The target is a DUF59 domain-containing protein from Chloroflexota.

Target sequence: MDRDQLQKDVIKRLQSVIDPETGVDIVRMRLIQDITIDDEGNICYVFKPSSPLCPIAVPLALSIMRAISEVPGIMRQKIEVKEYSQAEALTELLQNLFKI

Starting nanobody, numbered sequentially: QVQLQESGGGLVQAGGSLRLSCAVSGSSFRIIIMDWYRQAPGKQRELVASLFDDGGTNYADSVKGRFTITRDNAKNTVYLQMNSLKPEDTAVYYCHADAYSSRGKIEFYDYWGQGTQVTVSS

The predicted pose of the binder on its target:
Amino acid sequence: MDRDQLQKDVIKRLQSVIDPETGVDIVRMRLIQDITIDDEGNICYVFKPSSPLCPIAVPLALSIMRAISEVPGIMRQKIEVKEYSQAEALTELLQNLFKI
Amino acid sequence: QVQLQESGGGLVQAGGSLRLSCAVSGSSFRIIIMDWYRQAPGKQRELVASLFDDGGTNYADSVKGRFTITRDNAKNTVYLQMNSLKPEDTAVYYCHADAYSSRGKIEFYDYWGQGTQVTVSS
Repeated sequence: MDRDQLQKDVIKRLQSVIDPETGVDIVRMRLIQDITIDDEGNICYVFKPSSPLCPIAVPLALSIMRAISEVPGIMRQKIEVKEYSQAEALTELLQNLFKI
Repeated sequence: QVQLQESGGGLVQAGGSLRLSCAVSGSSFRIIIMDWYRQAPGKQRELVASLFDDGGTNYADSVKGRFTITRDNAKNTVYLQMNSLKPEDTAVYYCHADAYSSRGKIEFYDYWGQGTQVTVSS
């Protein structure tokens, strides 16, 4: 596995996710932080909405998760939401979405 | 760390041209995007041009067709060629790098130059 290439691919795919309110990609907005990717293709990361009351936090998080799932070589992902009024509830919801 | 040093600013008559340079130095980081921003007195800093690591470019509507961002990899330098300059282009121009560190955890960083003044007289 080329971990360097996988890192580049993840970041490039995340750059394709645009915040519809700003028209700016989420990487430039710093909405994604603390990315780790292991040798098995498991990715962990933090989603930090632009404000604690971001009205599009849920659909934006889903877009991020879909974008990451489409990167060849990514096998599993774990998102954690921070600096959001419902961070714990949203984190739990998102982490359980793909347990079926 | 990444260090950015702009040069090439100055006073120019409307309709003239300038080329700004941004010398890039440093190590242990991967640059994703090189940008030029500008800030006129009393206004917010605005994105002018972007150069992505795959060679793609993007421009603010106000400068399309007049400004060109390029890179010389041998010199580790990014350029902004500014043609058909207008008084409204008067601003401090900043070089910016969007980069990440890949040591274990990927963390994103903003690096800024000190800025170079461009003044376009009518």

All structures and binding changes here are computed predictions, not experimental observations.

## D54→G and G104→S

Q: The starting nanobody is our template. Its CDR2 residue D54 forms a salt bridge with target K12, while G104 in CDR3 grazes target I35. With D54→G and G104→S, is the predicted complex more or less stable?

A: Much less stable, so the template stays. No reliable pose emerges. Losing the salt bridge may matter, but either mutation could be responsible.

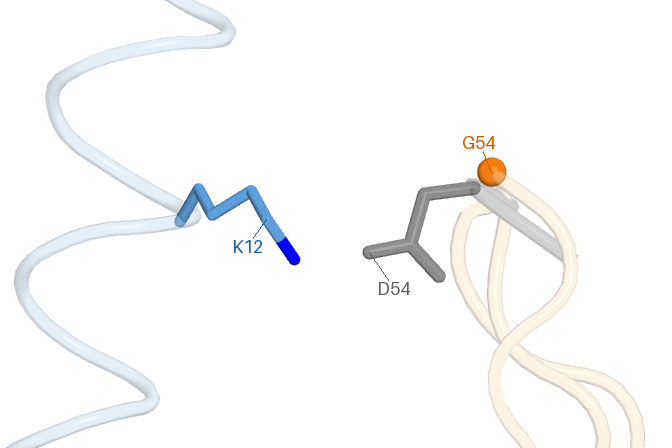
D54→G near target K12, overlaid on the template's pose, with the old side chain gray, the new residue orange and target residues blue. Only one of the repeated predictions is pictured each time, with dashes for its possible hydrogen bonds; the text counts only contacts that most of the models share.

## D54→N and S102→T

Q: D54→N removes the charge facing target K12, and S102→T alters a CDR3 residue that brushes target Q7. Does this affect predicted binding?

A: Yes, it weakens it greatly, leaving no dependable pose. Both variants that neutralize D54 fare badly, suggesting its charge matters, though neither isolates it.

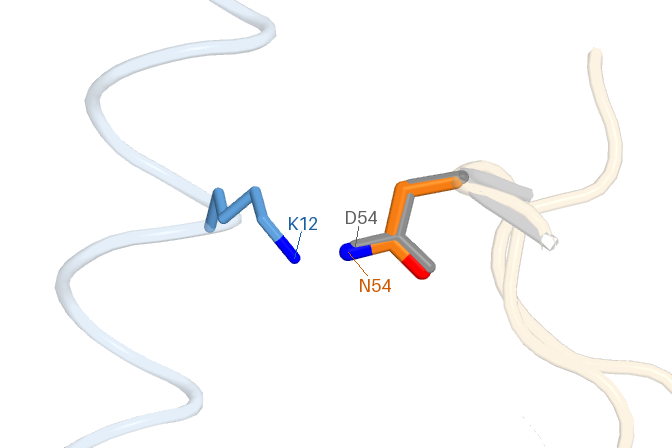
D54→N near target K12, overlaid on the template's pose.

## S102→T and D110→E

Q: CDR3's D110 forms a salt bridge with R30 in a target loop. What is the net effect of D110→E together with S102→T, beside target Q7?

A: A predicted loss. E110 only grazes target R30, T102 has no steady partner, and binder S50 loses its hydrogen bond to target R28. The longer acid may misplace its charge, although T102 could contribute.

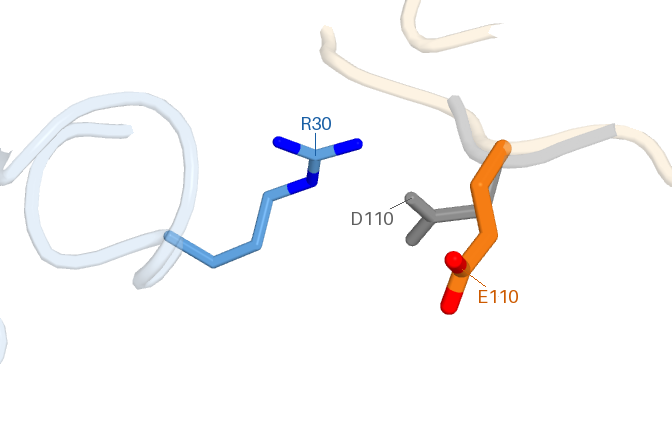
D110→E beside target R30.

## F52→H and I106→V

Q: CDR2's F52 skims target Q15. CDR3's I106 rests against target Q7, I11 and I35, pairing backbones with I35. Where do F52→H and I106→V put this variant relative to the template?

A: Ahead in predicted binding, and it becomes the template. H52 hydrogen-bonds to Q15, while V106 keeps the old contacts and adds a backbone bond to target D34. These gains may outweigh two losses: binder R30's salt bridge to target D4 and binder I32's contact with target I11. Neither mutation can be credited alone.

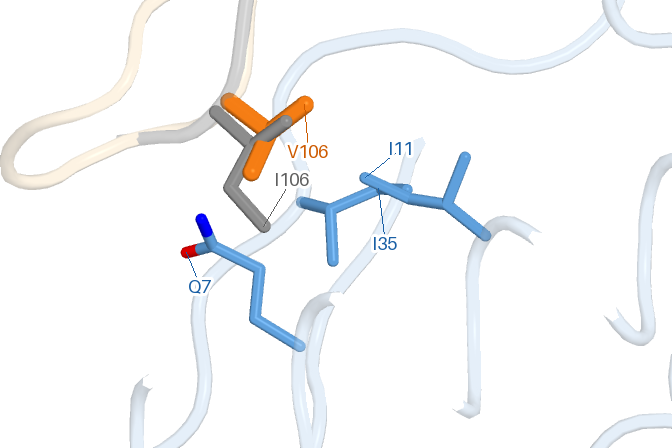
I106→V among target Q7, I11 and I35.

## D98→E

Q: D98 in CDR3 forms a salt bridge with target R30. Does D98→E outperform the new template?

A: No, it is predicted to underperform. E98 keeps that bridge and adds another to target R28, so the contacts do not explain the loss.

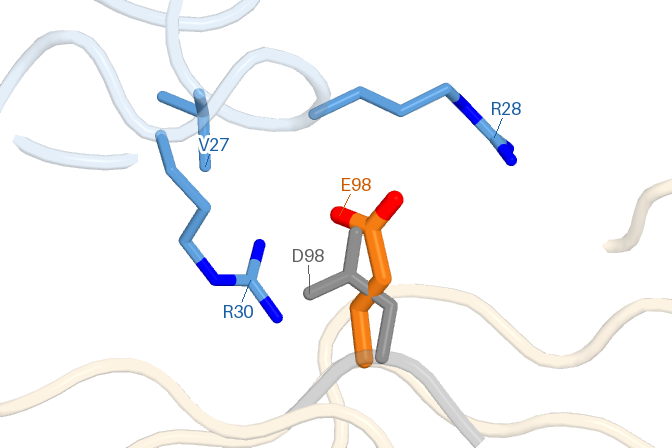
D98→E near target V27, R28 and R30.

## D98→S

Q: If D98→S instead removes that charge facing target R30, is the modelled complex more or less stable?

A: Less stable. The salt bridge gives way to a hydrogen bond, probably a weaker hold on arginine, and added contacts with target Q7 and I11 do not compensate. Both aspartate's charge and its length seem to count.

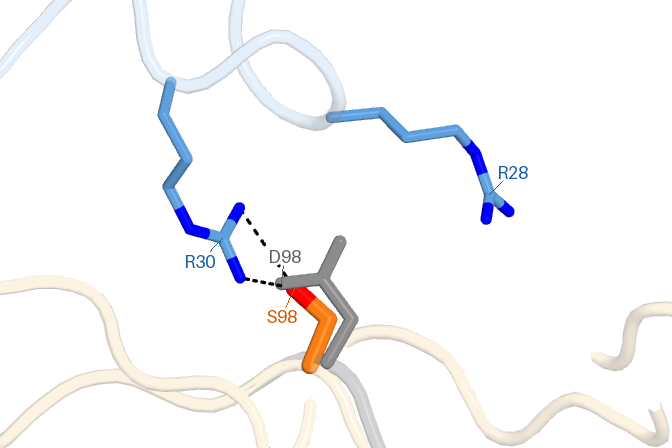
D98→S near target R28 and R30.

## R30→M and D110→R

Q: The binder's own R30, in CDR1, lies against the like-charged target K8, while D110 pairs with the target's R30. Do R30→M and D110→R change predicted binding?

A: Yes, they weaken it. M30 still touches K8, now without repulsion. R110 hydrogen-bonds to target R28's backbone but brings positive charge against target R30, and binder F108 loses contact with target I11. The charge reversal plausibly outweighs any relief near K8.

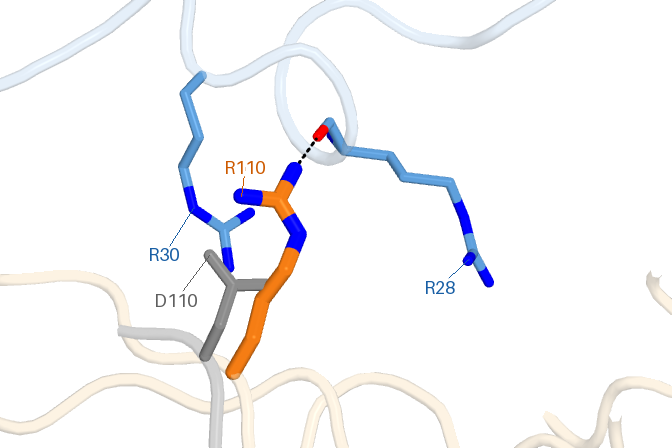
D110→R beside target R28 and R30.

## Y100→E and F108→H

Q: In CDR3, Y100 leans on target I11, and F108 nestles among target I11, V27, R30 and I35. What is the net effect of Y100→E and F108→H?

A: A large predicted loss, with no trustworthy pose. Charged or polar replacements probably suit this mostly hydrophobic patch poorly, though their effects cannot be separated.

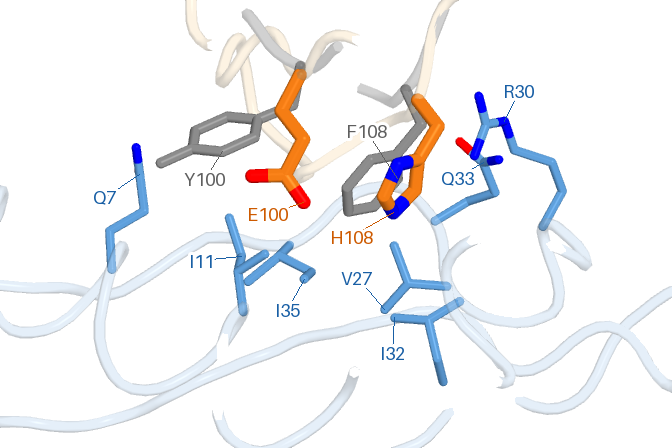
Y100→E and F108→H overlaid on the template's pose, near target I11, V27, R30 and I35.

## Y100→F and V106→I

Q: Y100→F removes the hydroxyl from the ring touching target I11, and V106→I restores isoleucine against target Q7, I11 and I35. Where does this variant stand?

A: Far behind the template in predicted binding. Both side chains keep their neighbours, but the backbone bond to target D34 disappears. That or the missing hydroxyl may contribute, though the contacts hardly explain so large a drop.

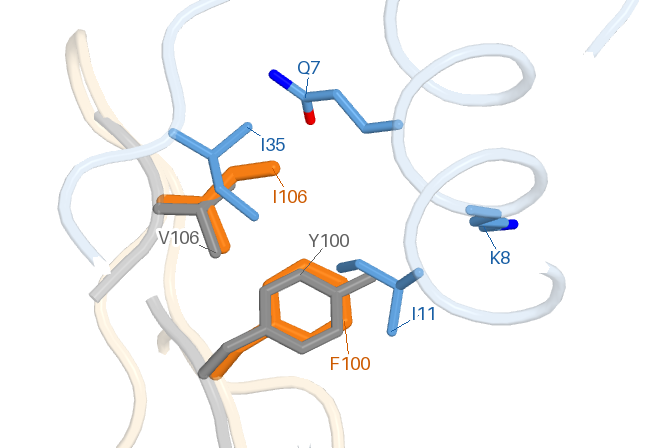
Y100→F and V106→I near target Q7, I11 and I35.

## F108→L

Q: Binder F108 spans target I11, V27, R30 and I35. Does F108→L, still hydrophobic, outperform the template?

A: No, it is predicted to do far worse. Leucine retains V27 and R30 but loses I11 and I35, and gains elsewhere do not compensate. This patch apparently needs a broad ring.

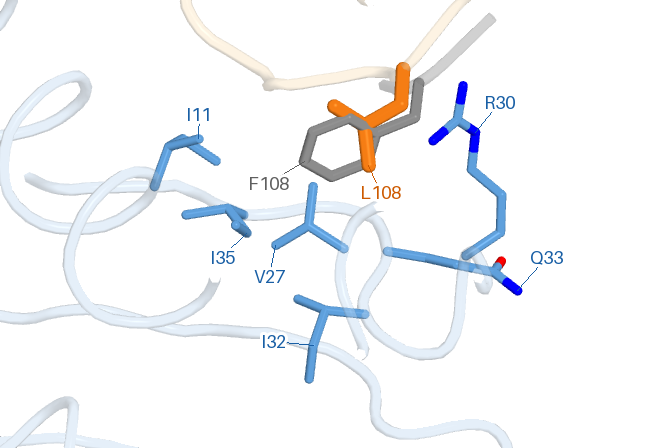
F108→L among target I11, V27, R30 and I35.

## D35→I and S50→I

Q: Target R28 forms a salt bridge with CDR1's D35 and lightly touches CDR2's S50. With D35→I and S50→I, is the predicted complex more or less stable?

A: Far less stable, and no convincing pose remains. Hydrocarbon side chains likely deprive the arginine of the polar surroundings its charge needs.

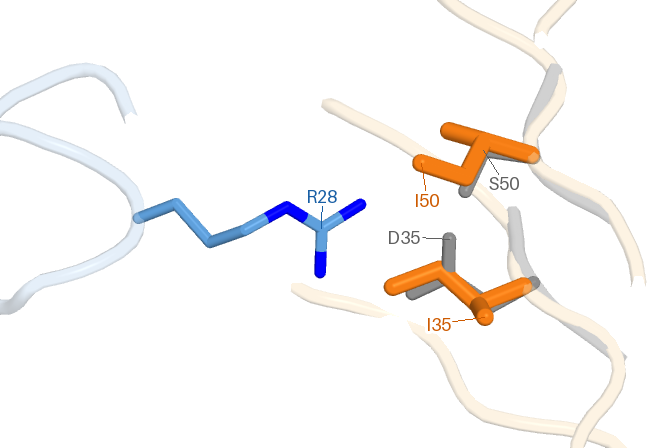
D35→I and S50→I near target R28, overlaid on the template's pose.

## Y100→I

Q: Binder Y100 lies against I11 on a target helix. Does Y100→I alone do anything to predicted binding?

A: Yes, it weakens it sharply. I100 still meets I11, but binder F108 no longer does. Tyrosine may help organize the neighbouring CDR3 contacts.

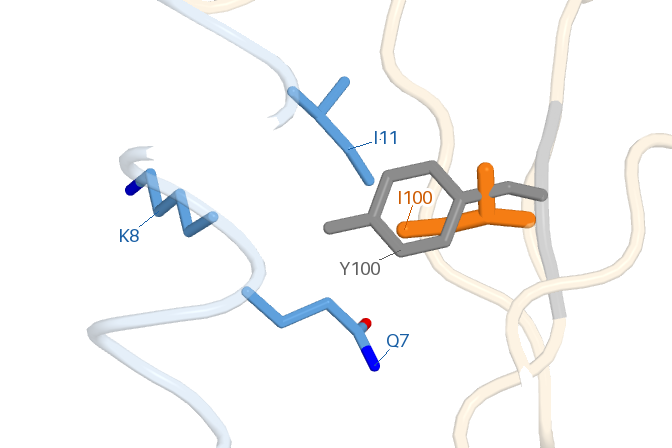
Y100→I near target Q7, K8 and I11.

## I33→V

Q: CDR1's I33 presses against target R28. What is the net effect of shortening it with I33→V?

A: A predicted gain, making this the template. V33 only skims target Q15 and R28, while binder D54 gains close contact with target K12. Less bulk may let the surrounding interface settle better.

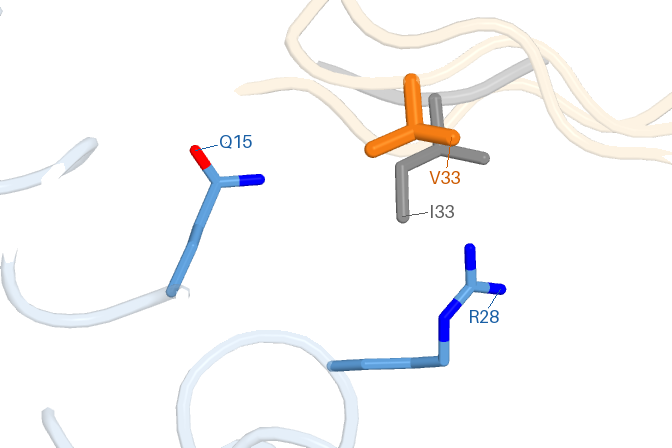
I33→V near target Q15 and R28.

## I32→G

Q: Next door in CDR1, I32 now rests on target Q15. Where does I32→G stand against the template?

A: Behind it in predicted binding. Glycine scarcely reaches Q15, although binder R30 and S50 regain their bonds to target D4 and R28. Lost packing or a floppier loop could explain the cost.

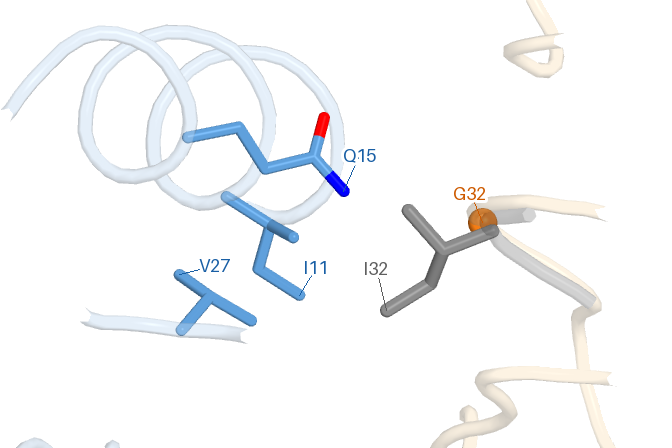
I32→G near target I11, Q15 and V27.

## S50→H

Q: Binder S50 makes only glancing contact with target R28. Does S50→H outperform the template?

A: No, its predicted binding is far poorer. H50 gains no grip on R28. Binder H52 bonds to target Q15 and binder D98 to R28, but D54 loses its packing against target K12. The larger side chain may shift CDR2 unfavorably.

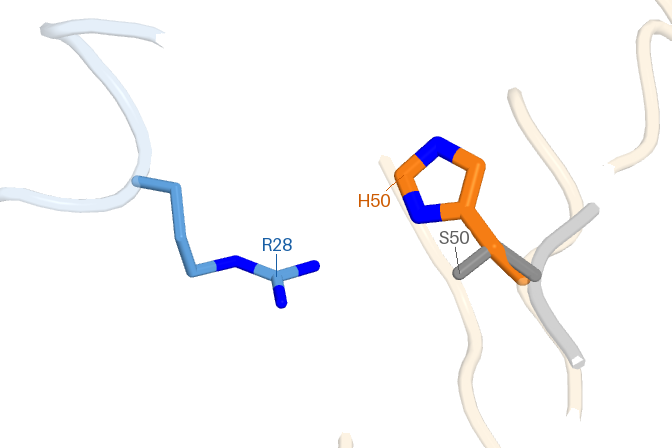
S50→H beside target R28.

## S101→A and F108→W

Q: CDR3's S101 has no steady target contact, while F108 covers target I11, V27, R30 and I35. With S101→A and F108→W, is the modelled complex more or less stable?

A: More stable, and both mutations are kept. W108 preserves those contacts and hydrogen-bonds to target I32's backbone, while A101 remains unengaged. Binder S102 gains a hydrogen bond to target Q7. Binder K105 trades contact with target T36 for a salt bridge to target D34, whose like-charge encounter with binder E107 disappears. Tryptophan's broad ring and NH donor offer a plausible explanation, though A101 may help shape the loop.

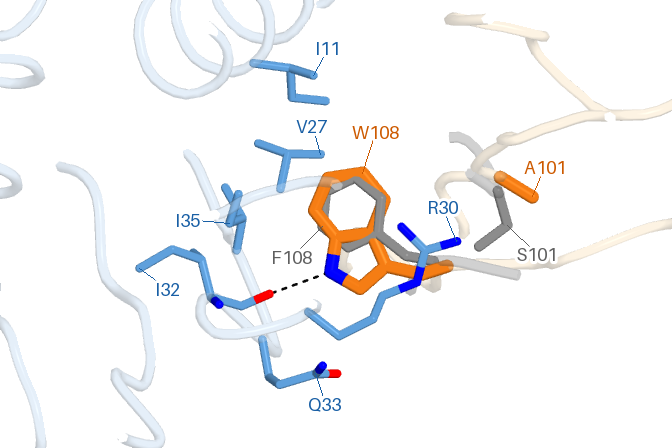
S101→A and F108→W with target I11, V27, R30, I32 and I35.

## What the target wants

The best design carries I33→V, F52→H, S101→A, I106→V and F108→W, and is predicted to bind far better than the start.

Final sequence: QVQLQESGGGLVQAGGSLRLSCAVSGSSFRIIVMDWYRQAPGKQRELVASLHDDGGTNYADSVKGRFTITRDNAKNTVYLQMNSLKPEDTAVYYCHADAYASRGKVEWYDYWGQGTQVTVSS

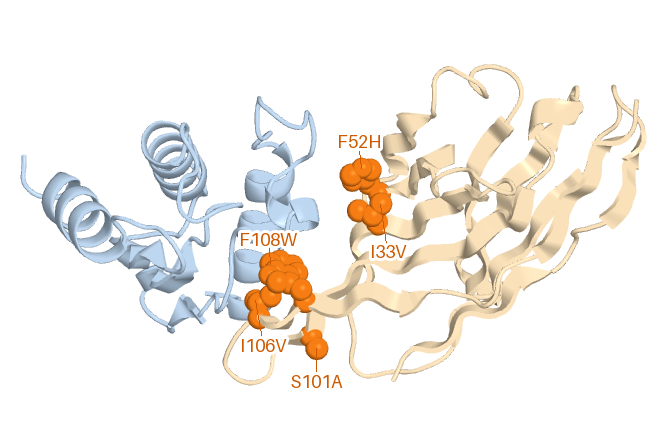
The final complex, with the target pale blue, the binder pale orange and changed side chains as orange spheres.

The predictions favor a CDR3 that covers the hydrophobic patch around target I11, V27 and I35: a large aromatic at binder position 108, tyrosine at 100, and valine at 106, whose backbone pairs with the target's. Around this core they favor aspartates facing positive charges, with binder D35 meeting target R28, D54 meeting target K12, and D98 and D110 meeting target R30. Near target R28, compact binder residues such as V33 and S50 are preferred.

They argue against lengthening, neutralizing or reversing those acids, replacing the aromatics with aliphatic or strongly polar residues, enlarging binder position 50, or stripping binder I32 of its side chain.